A lone glutamate, set among tyrosines on a mostly greasy surface, is the most distinctive residue of this site. It belongs to a lycopene cyclase domain-containing protein from Cytophagales, and the binder set against it was a small protein of 80 residues. Every structure and every outcome described here was computed, not measured, so whether any of these designs truly binds is unknown.

Target sequence: MQRAQLKEFYGYGLILAVLTTVQVYSVYLATTTDLSLSWKHYVGFGATALAGILWAFRKPQYLFYALGLTLVLGYENLIGFTPTLDFTATRYYFNNMAFPVSYQDFSMYMLLIWAYVAHERLRTMVQSLFLKTR
Starting binder sequence: SELSDEDKASLTLLFLTIGIPVAHGAKSAEEAIEKAKKAFDKLVEPIEPKSEEEKKRKKEIKDAFKEIAEFFFRRRYPNQ

Modelled complex:
Amino acid sequence: MQRAQLKEFYGYGLILAVLTTVQVYSVYLATTTDLSLSWKHYVGFGATALAGILWAFRKPQYLFYALGLTLVLGYENLIGFTPTLDFTATRYYFNNMAFPVSYQDFSMYMLLIWAYVAHERLRTMVQSLFLKTR
Amino acid sequence: SELSDEDKASLTLLFLTIGIPVAHGAKSAEEAIEKAKKAFDKLVEPIEPKSEEEKKRKKEIKDAFKEIAEFFFRRRYPNQ
Repeated sequence: MQRAQLKEFYGYGLILAVLTTVQVYSVYLATTTDLSLSWKHYVGFGATALAGILWAFRKPQYLFYALGLTLVLGYENLIGFTPTLDFTATRYYFNNMAFPVSYQDFSMYMLLIWAYVAHERLRTMVQSLFLKTR
Repeated sequence: SELSDEDKASLTLLFLTIGIPVAHGAKSAEEAIEKAKKAFDKLVEPIEPKSEEEKKRKKEIKDAFKEIAEFFFRRRYPNQ
């Protein structure tokens, strides 16, 4: 495994460690306080477990997609990691009515970290699109 | 010149993973689209076309990314 690929792989390991730590904290609070885990938290456990399996089997090419999509779904408020689901409302207008658009700030920050970790693979993907005819 | 299904899937992934987060906090569809487009333009900027075919393909890819961003963000910011 090349040095750049090794850095990427261990970067995914760091992302998984953070996700797992936050999820364990969510379970801890759910067992010691009145906090209840939502169905989104349980989906998150499954998604993180799948990504962890891919990490354990040294599959960075699949882990790239698995983590990216997991975090996008977290940003879209379909997966939960944190004890309380963070919602950032962006107001927009429809026929003089304002209603919010919700998403998770934690997942957004983790997705930015994923992009930094995977930047060489992202660059290669873009180059493949652009230079396909070479 | 037609973008393949693989090309479209790659562009959609790039939009979901990069375009959506960089538009965080945008107050309108136009602002969100512009933020996503600027981020993608910076990502492809280092790739210098060496033929007219490559120039055309670069334009097609950038236009397709913008179309994906327009489709997504105009649905999240209605009447914009």

The glutamate is E76 of the target, and the starting binder met it with an arginine, R76, in a salt bridge. Around it, the target offered a broad nonpolar face built from helices, with Y65, L111, W114, M125, V126, L129 and F130 all in reach. At one edge the character changed: K132 and R134 brought positive charge.

The binder answered with three helices. Helix 1 ran along the greasy face, helix 2 lay near V126, and helix 3 reached F130 and the charged edge. Each candidate below carried one or two replacements and was compared with the parent sequence, meaning the best design up to that point. A candidate became the new parent only if it was predicted to bind better.

The first candidate was E54A. E54, on the binder's helix 3, packed against the target's R134 and formed a salt bridge with it. Against the parent sequence, E54A was predicted to be weaker. A54 made only slight contact with T133, and the binder's I47 lost its packing on V126. The likely reason is charge: alanine has nothing to pair with a positive arginine. The parent stayed as it was.

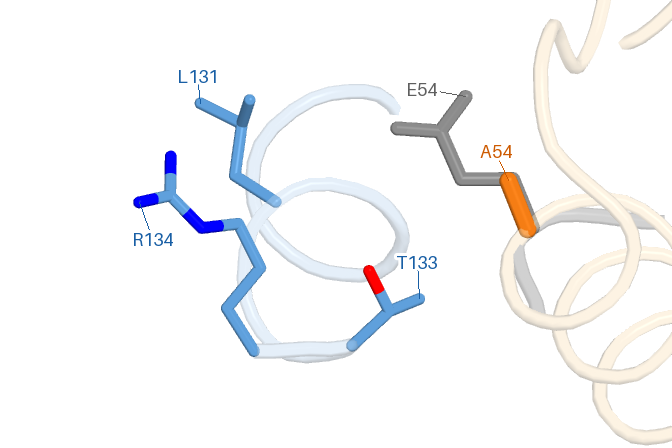
Close-up of E54A, with the target's L131, T133 and R134 in blue, the old side chain in gray and the new one in orange. Dashes in these pictures mark polar contacts in a single prediction; the description keeps to bonds found in a majority of the models.

Next came A26L, in the loop after helix 1, where A26 had no steady contact with the target. The model had this replacement making binding weaker. L26 found no steady partner either. Elsewhere the binder's F72 gained packing on E76, while T17 lost G68 and I18 lost L122. The added bulk may have disturbed its surroundings, but the contacts do not settle the matter. The parent was kept.

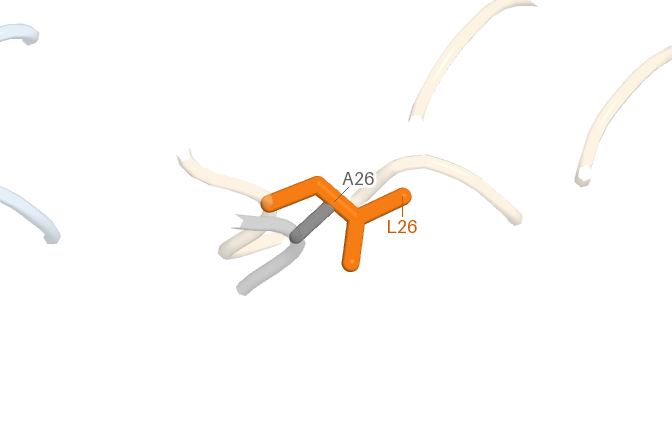
Close-up of A26L, where no target residue is close enough to be drawn.

The next candidate paired E2N with V44A. E2, near the start of the chain, had no steady target contact; V44, on helix 2, packed against V126. The predicted change in binding for E2N/V44A was an increase. N2 still touched nothing steadily, whereas A44 now packed on F130, as did the binder's F40. A smaller side chain at 44 may have let helix 2 settle differently against F130, but the two replacements came together and neither can be given the credit. Both were carried forward, making N2 and A44 part of the parent.

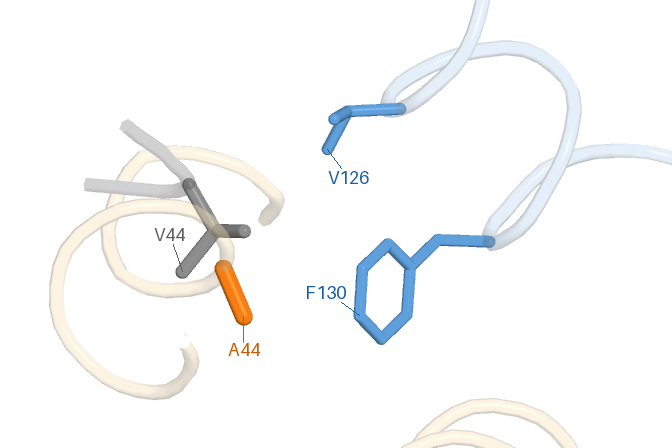
Close-up of V44A, with the target's V126 and F130.

I18V trimmed one carbon from a helix 1 residue that, in this parent, had no steady contact with the target. On predicted binding, I18V against the parent sequence was a tie. V18 made no steady contact either, though the binder's H24 gained packing on Y75. Isoleucine and valine are close in size and equally nonpolar, which probably explains the small effect. The parent did not change.

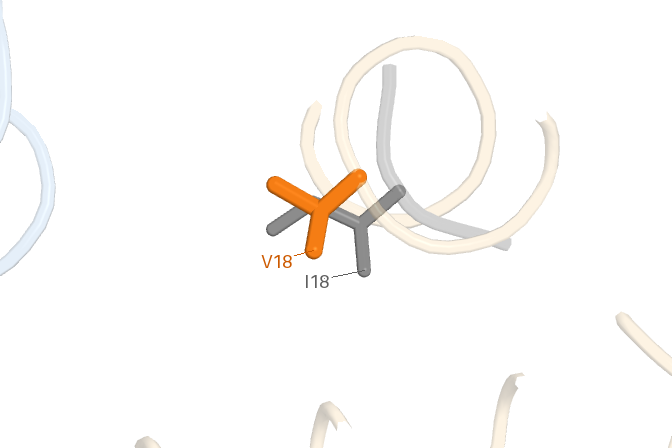
Close-up of I18V, where no target residue is close enough to be drawn.

L11F/L13V altered two helix 1 positions at once. L11 packed on L129, and L13 on F64, Y65 and M125. This variant was expected to bind the target about as tightly as the parent. F11 and V13 kept those same partners. E54 and R57 gained packing on L131, and K58 gained a backbone-to-backbone hydrogen bond with F130; S4 lost its hydrogen bond to K132, D7 its salt bridge with K132, and F40 its packing on F130. Gains and losses may simply have offset one another. Neither replacement was kept.

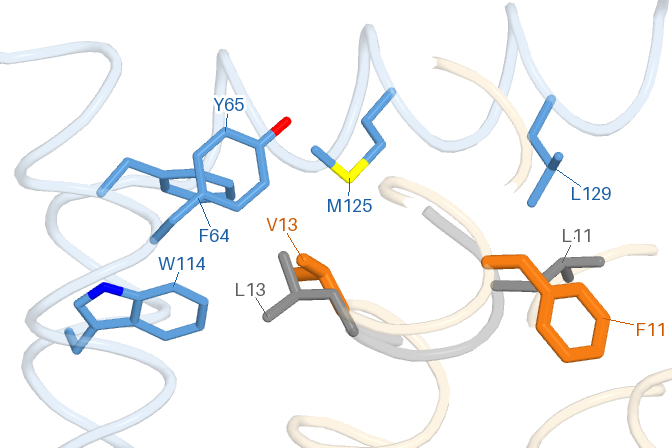
Close-up of L13V and L11F, with the target's F64, Y65, W114, M125 and L129.

I61L/Q80E joined a helix 3 residue that packed on L129 and F130 to the last residue of the chain, which packed on F94. Compared with the parent sequence, the pair was predicted to be equivalent. L61 held both of its partners, while E80 lost steady contact with F94. Swapping one nonpolar side chain for another of the same size plausibly cost little at 61, and the contact at the chain's end seems to have mattered little. The parent stood.

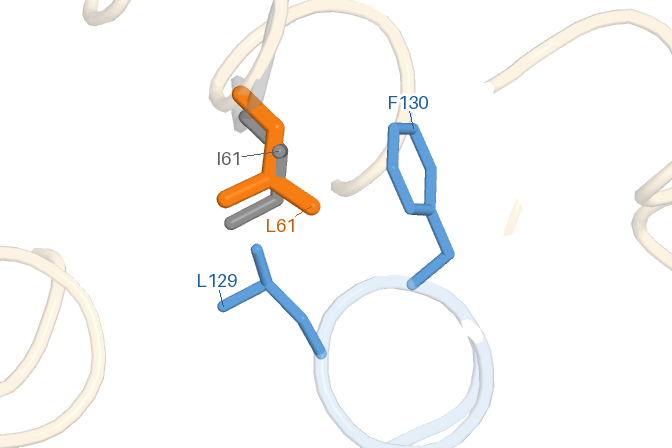
Close-up of I61L, with the target's L129 and F130.

I61K put a charge at that same helix 3 position, where I61 packed on L129 and F130. The prediction was that I61K makes binding weaker. K61 still packed on both residues, and its side chain even gained a hydrogen bond to the backbone of L129. Two hydrogen bonds disappeared elsewhere: S4 to K132, and the backbone of E48 to R134. A likely reason is that a charged side chain is poorly suited to a nonpolar patch. The isoleucine stayed.

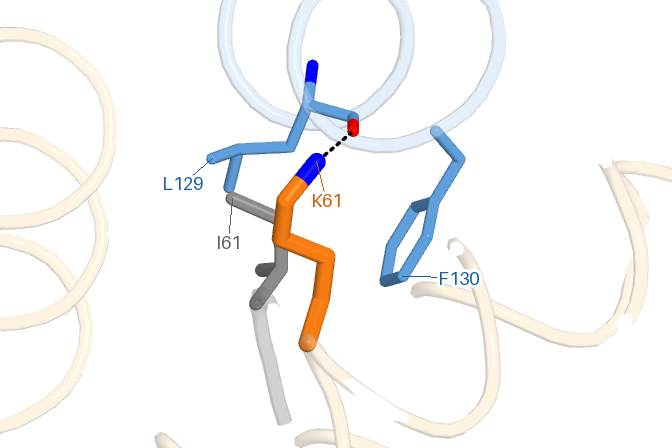
Close-up of I61K, with the target's L129 and F130.

S10G/E54D combined a helix 1 residue that packed on M125 with the helix 3 glutamate that paired with R134. The predicted change in binding was a decrease. G10 hardly met M125, and D54 made only slight contact with F130, K132 and T133, without the salt bridge. L13 lost M125, E53 lost T133, and the backbone of E48 lost its hydrogen bond to R134. Aspartate carries the same charge on a shorter side chain, which may have put R134 out of reach, but the share of each replacement is unknown. Neither was retained.

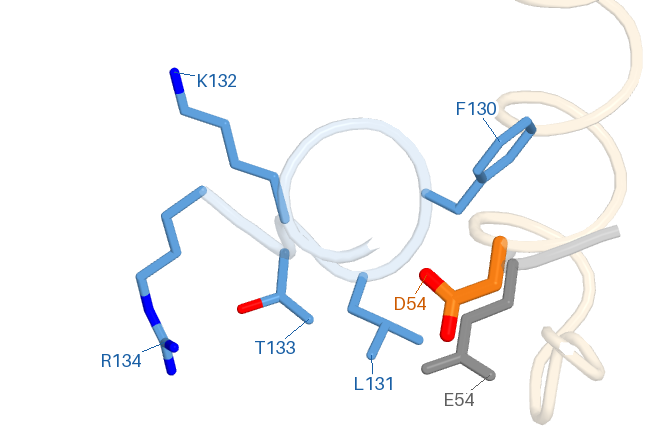
Close-up of E54D, with the target's F130, L131, K132, T133 and R134.

D7I/P78A changed both ends of the binder. D7, on helix 1, packed on L129 and formed a salt bridge with K132; P78, in the closing loop, packed on F99. On predicted binding, the advantage went to the parent sequence. I7 kept L129 but could not pair with K132, and A78 had no steady contact. The hydrogen bonds from S4 to K132 and from the backbone of E48 to R134 were also lost. Removing a negative charge beside a lysine may have contributed, though the pair cannot be separated. The parent was unchanged.

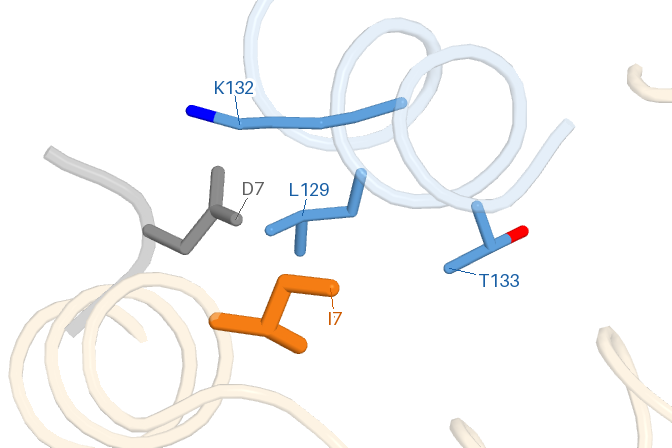
Close-up of D7I, with the target's L129, K132 and T133.

L13F returned to the middle of helix 1, where L13 packed on F64, Y65 and M125. This variant was predicted to bind the target far more tightly than the parent sequence. F13 kept all three partners and added W114, while H24 gained packing on Y75. The probable reason is that a larger, aromatic side chain suits a pocket lined with aromatic residues. F13 joined the parent.

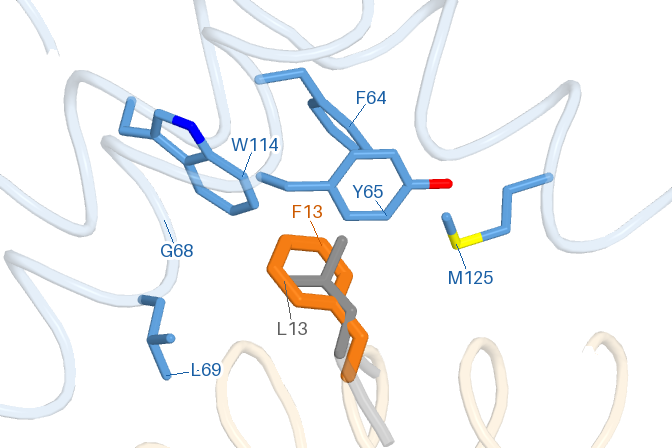
Close-up of L13F, with the target's F64, Y65, G68, L69, W114 and M125.

P46G acted in the loop after helix 2, where P46 had no steady contact with the target. Set against the parent sequence, P46G was predicted to be stronger. G46 touched nothing steadily, but its neighbors moved into new contacts: F40 packed on V126, and L43 packed on L122 and formed a hydrogen bond to R123 through its own backbone. S10 lost M125 and P78 lost F99. Glycine is more flexible than proline, which may have let helix 2 settle more closely. G46 was carried forward.

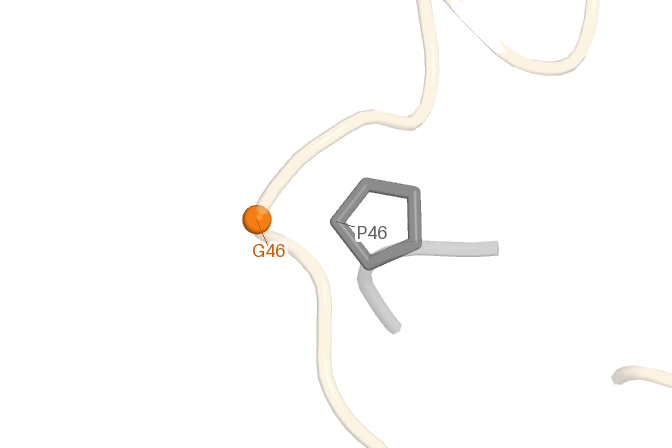
Close-up of P46G, where no target residue is close enough to be drawn.

I61A tested helix 3 again, with I61 still packed on L129 and F130. By prediction, it made binding no different. A61 kept F130 but lost L129. E53 gained a salt bridge with K132, and the side chain of R57 a hydrogen bond to the backbone of S128; D7 lost its salt bridge with K132, S10 its packing on L129, and L14 its packing on V126. Alanine is small but still nonpolar, which may be why the patch tolerated it. The parent kept I61.

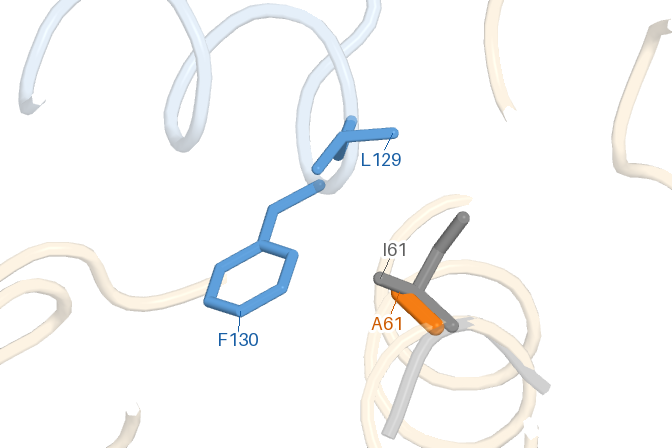
Close-up of I61A, with the target's L129 and F130.

L11F now stood alone, replacing a helix 1 leucine that packed on L129. The predicted change in binding was a decrease. F11 met L129 only lightly, and D7 lost its salt bridge with K132. The bulkier ring seems to have fitted less well in this parent, although phenylalanine had held L129 when it came with L13V in the earlier one. L11 remained.

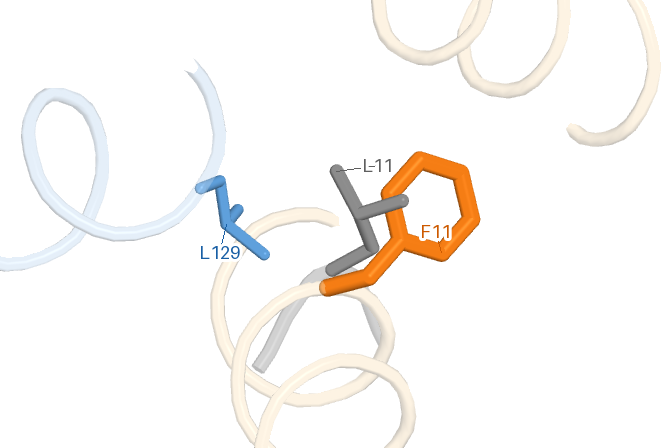
Close-up of L11F, with the target's L129.

I18V was tried again in the new parent, where I18 now packed on L122. On predicted binding, it was once more a tie. V18 packed on L122 as well, so the slightly smaller nonpolar side chain appears to have done the same job. Isoleucine was kept.

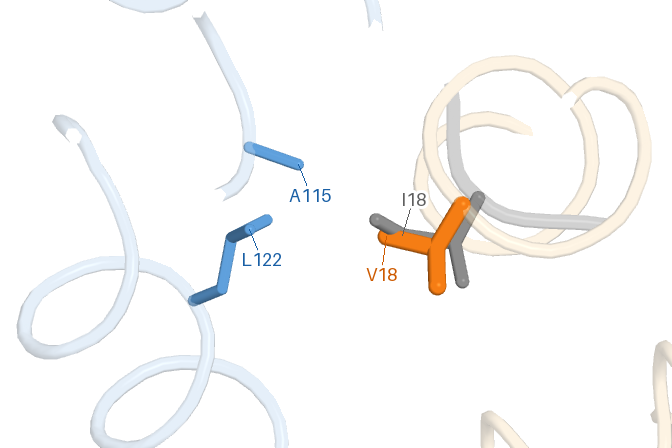
Close-up of I18V, with the target's A115 and L122.

E60K reversed a charge on helix 3 at a residue with no steady target contact. The variant was expected to bind the target about as tightly as the parent sequence. K60 also lacked a steady contact, and S10 gained packing on M125. With no close partner, the charge probably had little to act on. The parent was left alone.

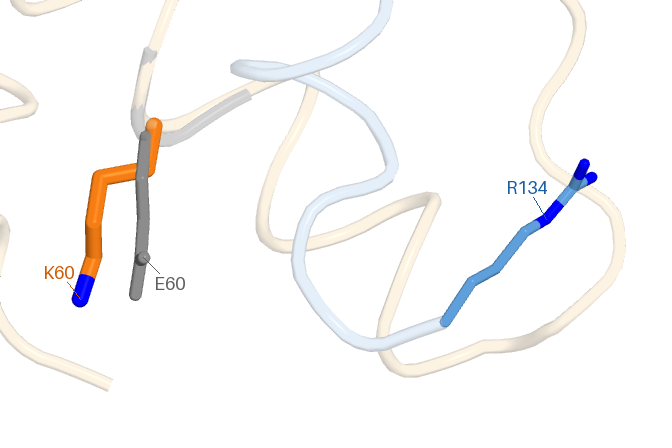
Close-up of E60K, with the target's R134.

S4T replaced a loop residue near the start of helix 1 that met K132 only lightly. Relative to the parent sequence, S4T was predicted to be equivalent. T4 touched K132 just as lightly. Both side chains carry a hydroxyl group, so the chemistry on offer hardly changed. Serine stayed.

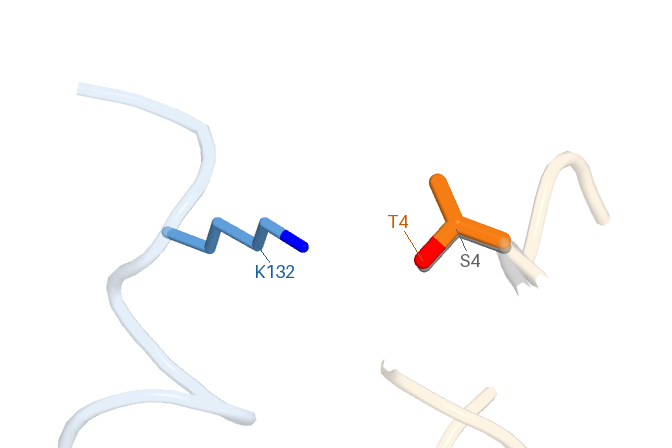
Close-up of S4T, with the target's K132.

I18V/K58A joined the helix 1 residue on L122 to a helix 3 lysine that packed on F130. The prediction was that the pair makes binding no different. V18 kept L122 and A58 kept F130. S10 gained M125, while L43 lost its packing on L122 and R123, and E54 lost L131. Both replaced residues held their own partners, which may account for the even result. Neither replacement was adopted.

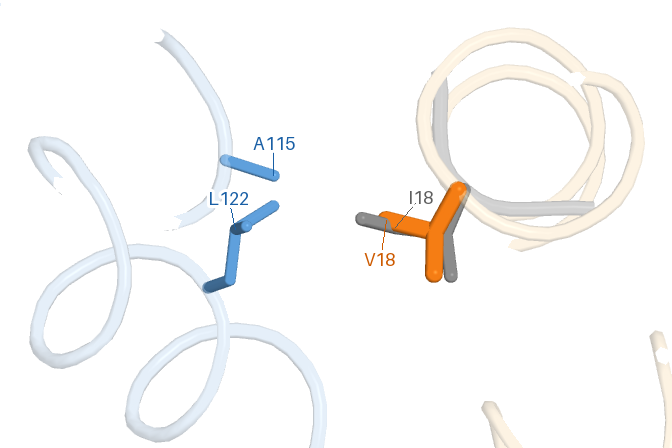
Close-up of I18V, with the target's A115 and L122.

N79S changed a residue of the closing loop that met Y93 only slightly. The predicted change in binding was none. S79 had no steady contact at all, and so slight a touch was probably worth little to begin with. The parent kept N79.

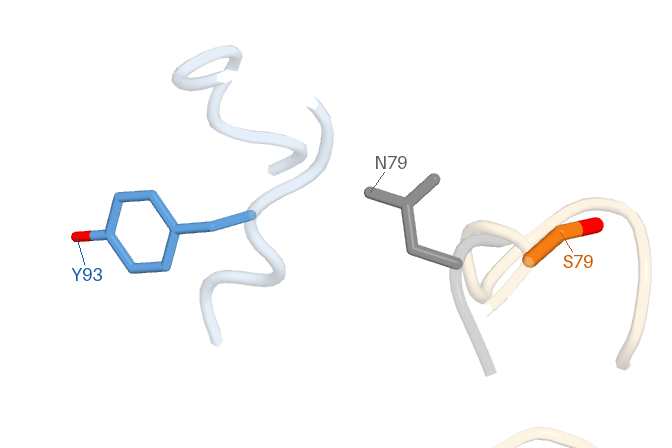
Close-up of N79S, with the target's Y93.

N2G replaced the asparagine brought in earlier, which had no steady contact with the target. On predicted binding, the two sequences tied. G2 made no steady contact either, so there was little at the interface to gain or lose. N2 stayed.

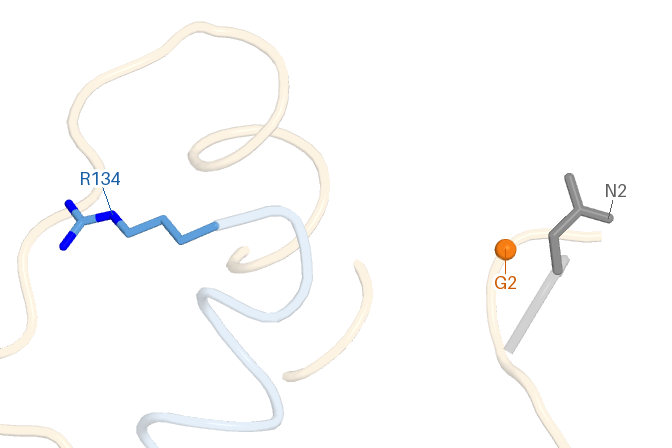
Close-up of N2G, with the target's R134.

The best design overall was therefore the parent carrying E2N, V44A, L13F and P46G, and it was predicted to bind far more strongly than the starting binder.

Final binder sequence: SNLSDEDKASLTFLFLTIGIPVAHGAKSAEEAIEKAKKAFDKLAEGIEPKSEEEKKRKKEIKDAFKEIAEFFFRRRYPNQ

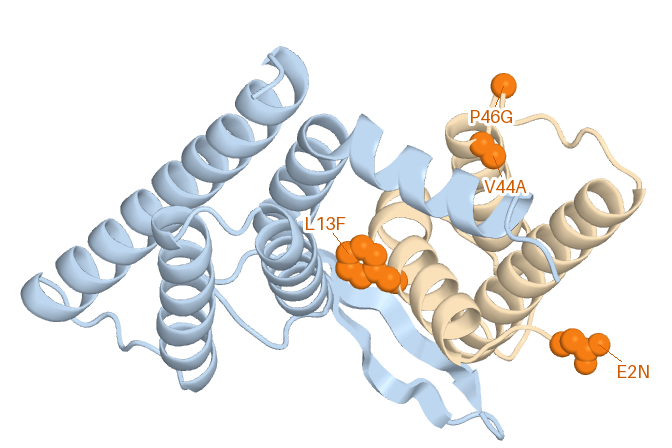
The whole final complex, with the target in pale blue, the binder in pale orange and the side chains that differ from the start as orange spheres.

What, then, did this target want from a binder? The predictions favored a nonpolar helix 1 laid along the greasy face, with a large aromatic side chain at position 13 among F64, Y65, L69, W114 and M125. That was the clearest single lesson. Around it, leucine was favored over phenylalanine at 11 when tested alone, and isoleucine or valine served equally at 18.

On helix 2, F40, L43 and A44 covered V126, F130 and their neighbors. Alanine at 44 arrived together with E2N, so its own value remains open. Glycine was favored over proline at 46, a position that never touched the target steadily, a reminder that a loop can matter through what it allows its neighbors to do.

On helix 3, position 61 called for a nonpolar side chain: isoleucine, leucine and alanine came out level, though leucine was tested only beside Q80E, and lysine was predicted to be worse. Glutamate was favored over alanine at 54. Aspartate there also fared worse, but alongside S10G, and in the final model E54 packed on L131 instead of pairing with R134.

At the edges, charge was the theme. R76 paired with E76 throughout and was never replaced, so its worth is inferred from contacts alone. D7 faced K132, and losing that aspartate coincided with a weaker prediction, but P78A came with it, and the same salt bridge vanished in two candidates that tied.

The predictions advised against a lysine at 61, added bulk at 26, and the loss of the acid at 54. Positions 2, 4, 60 and 79 tolerated the single replacements tried there, which makes them reasonable places to change a binder for other purposes.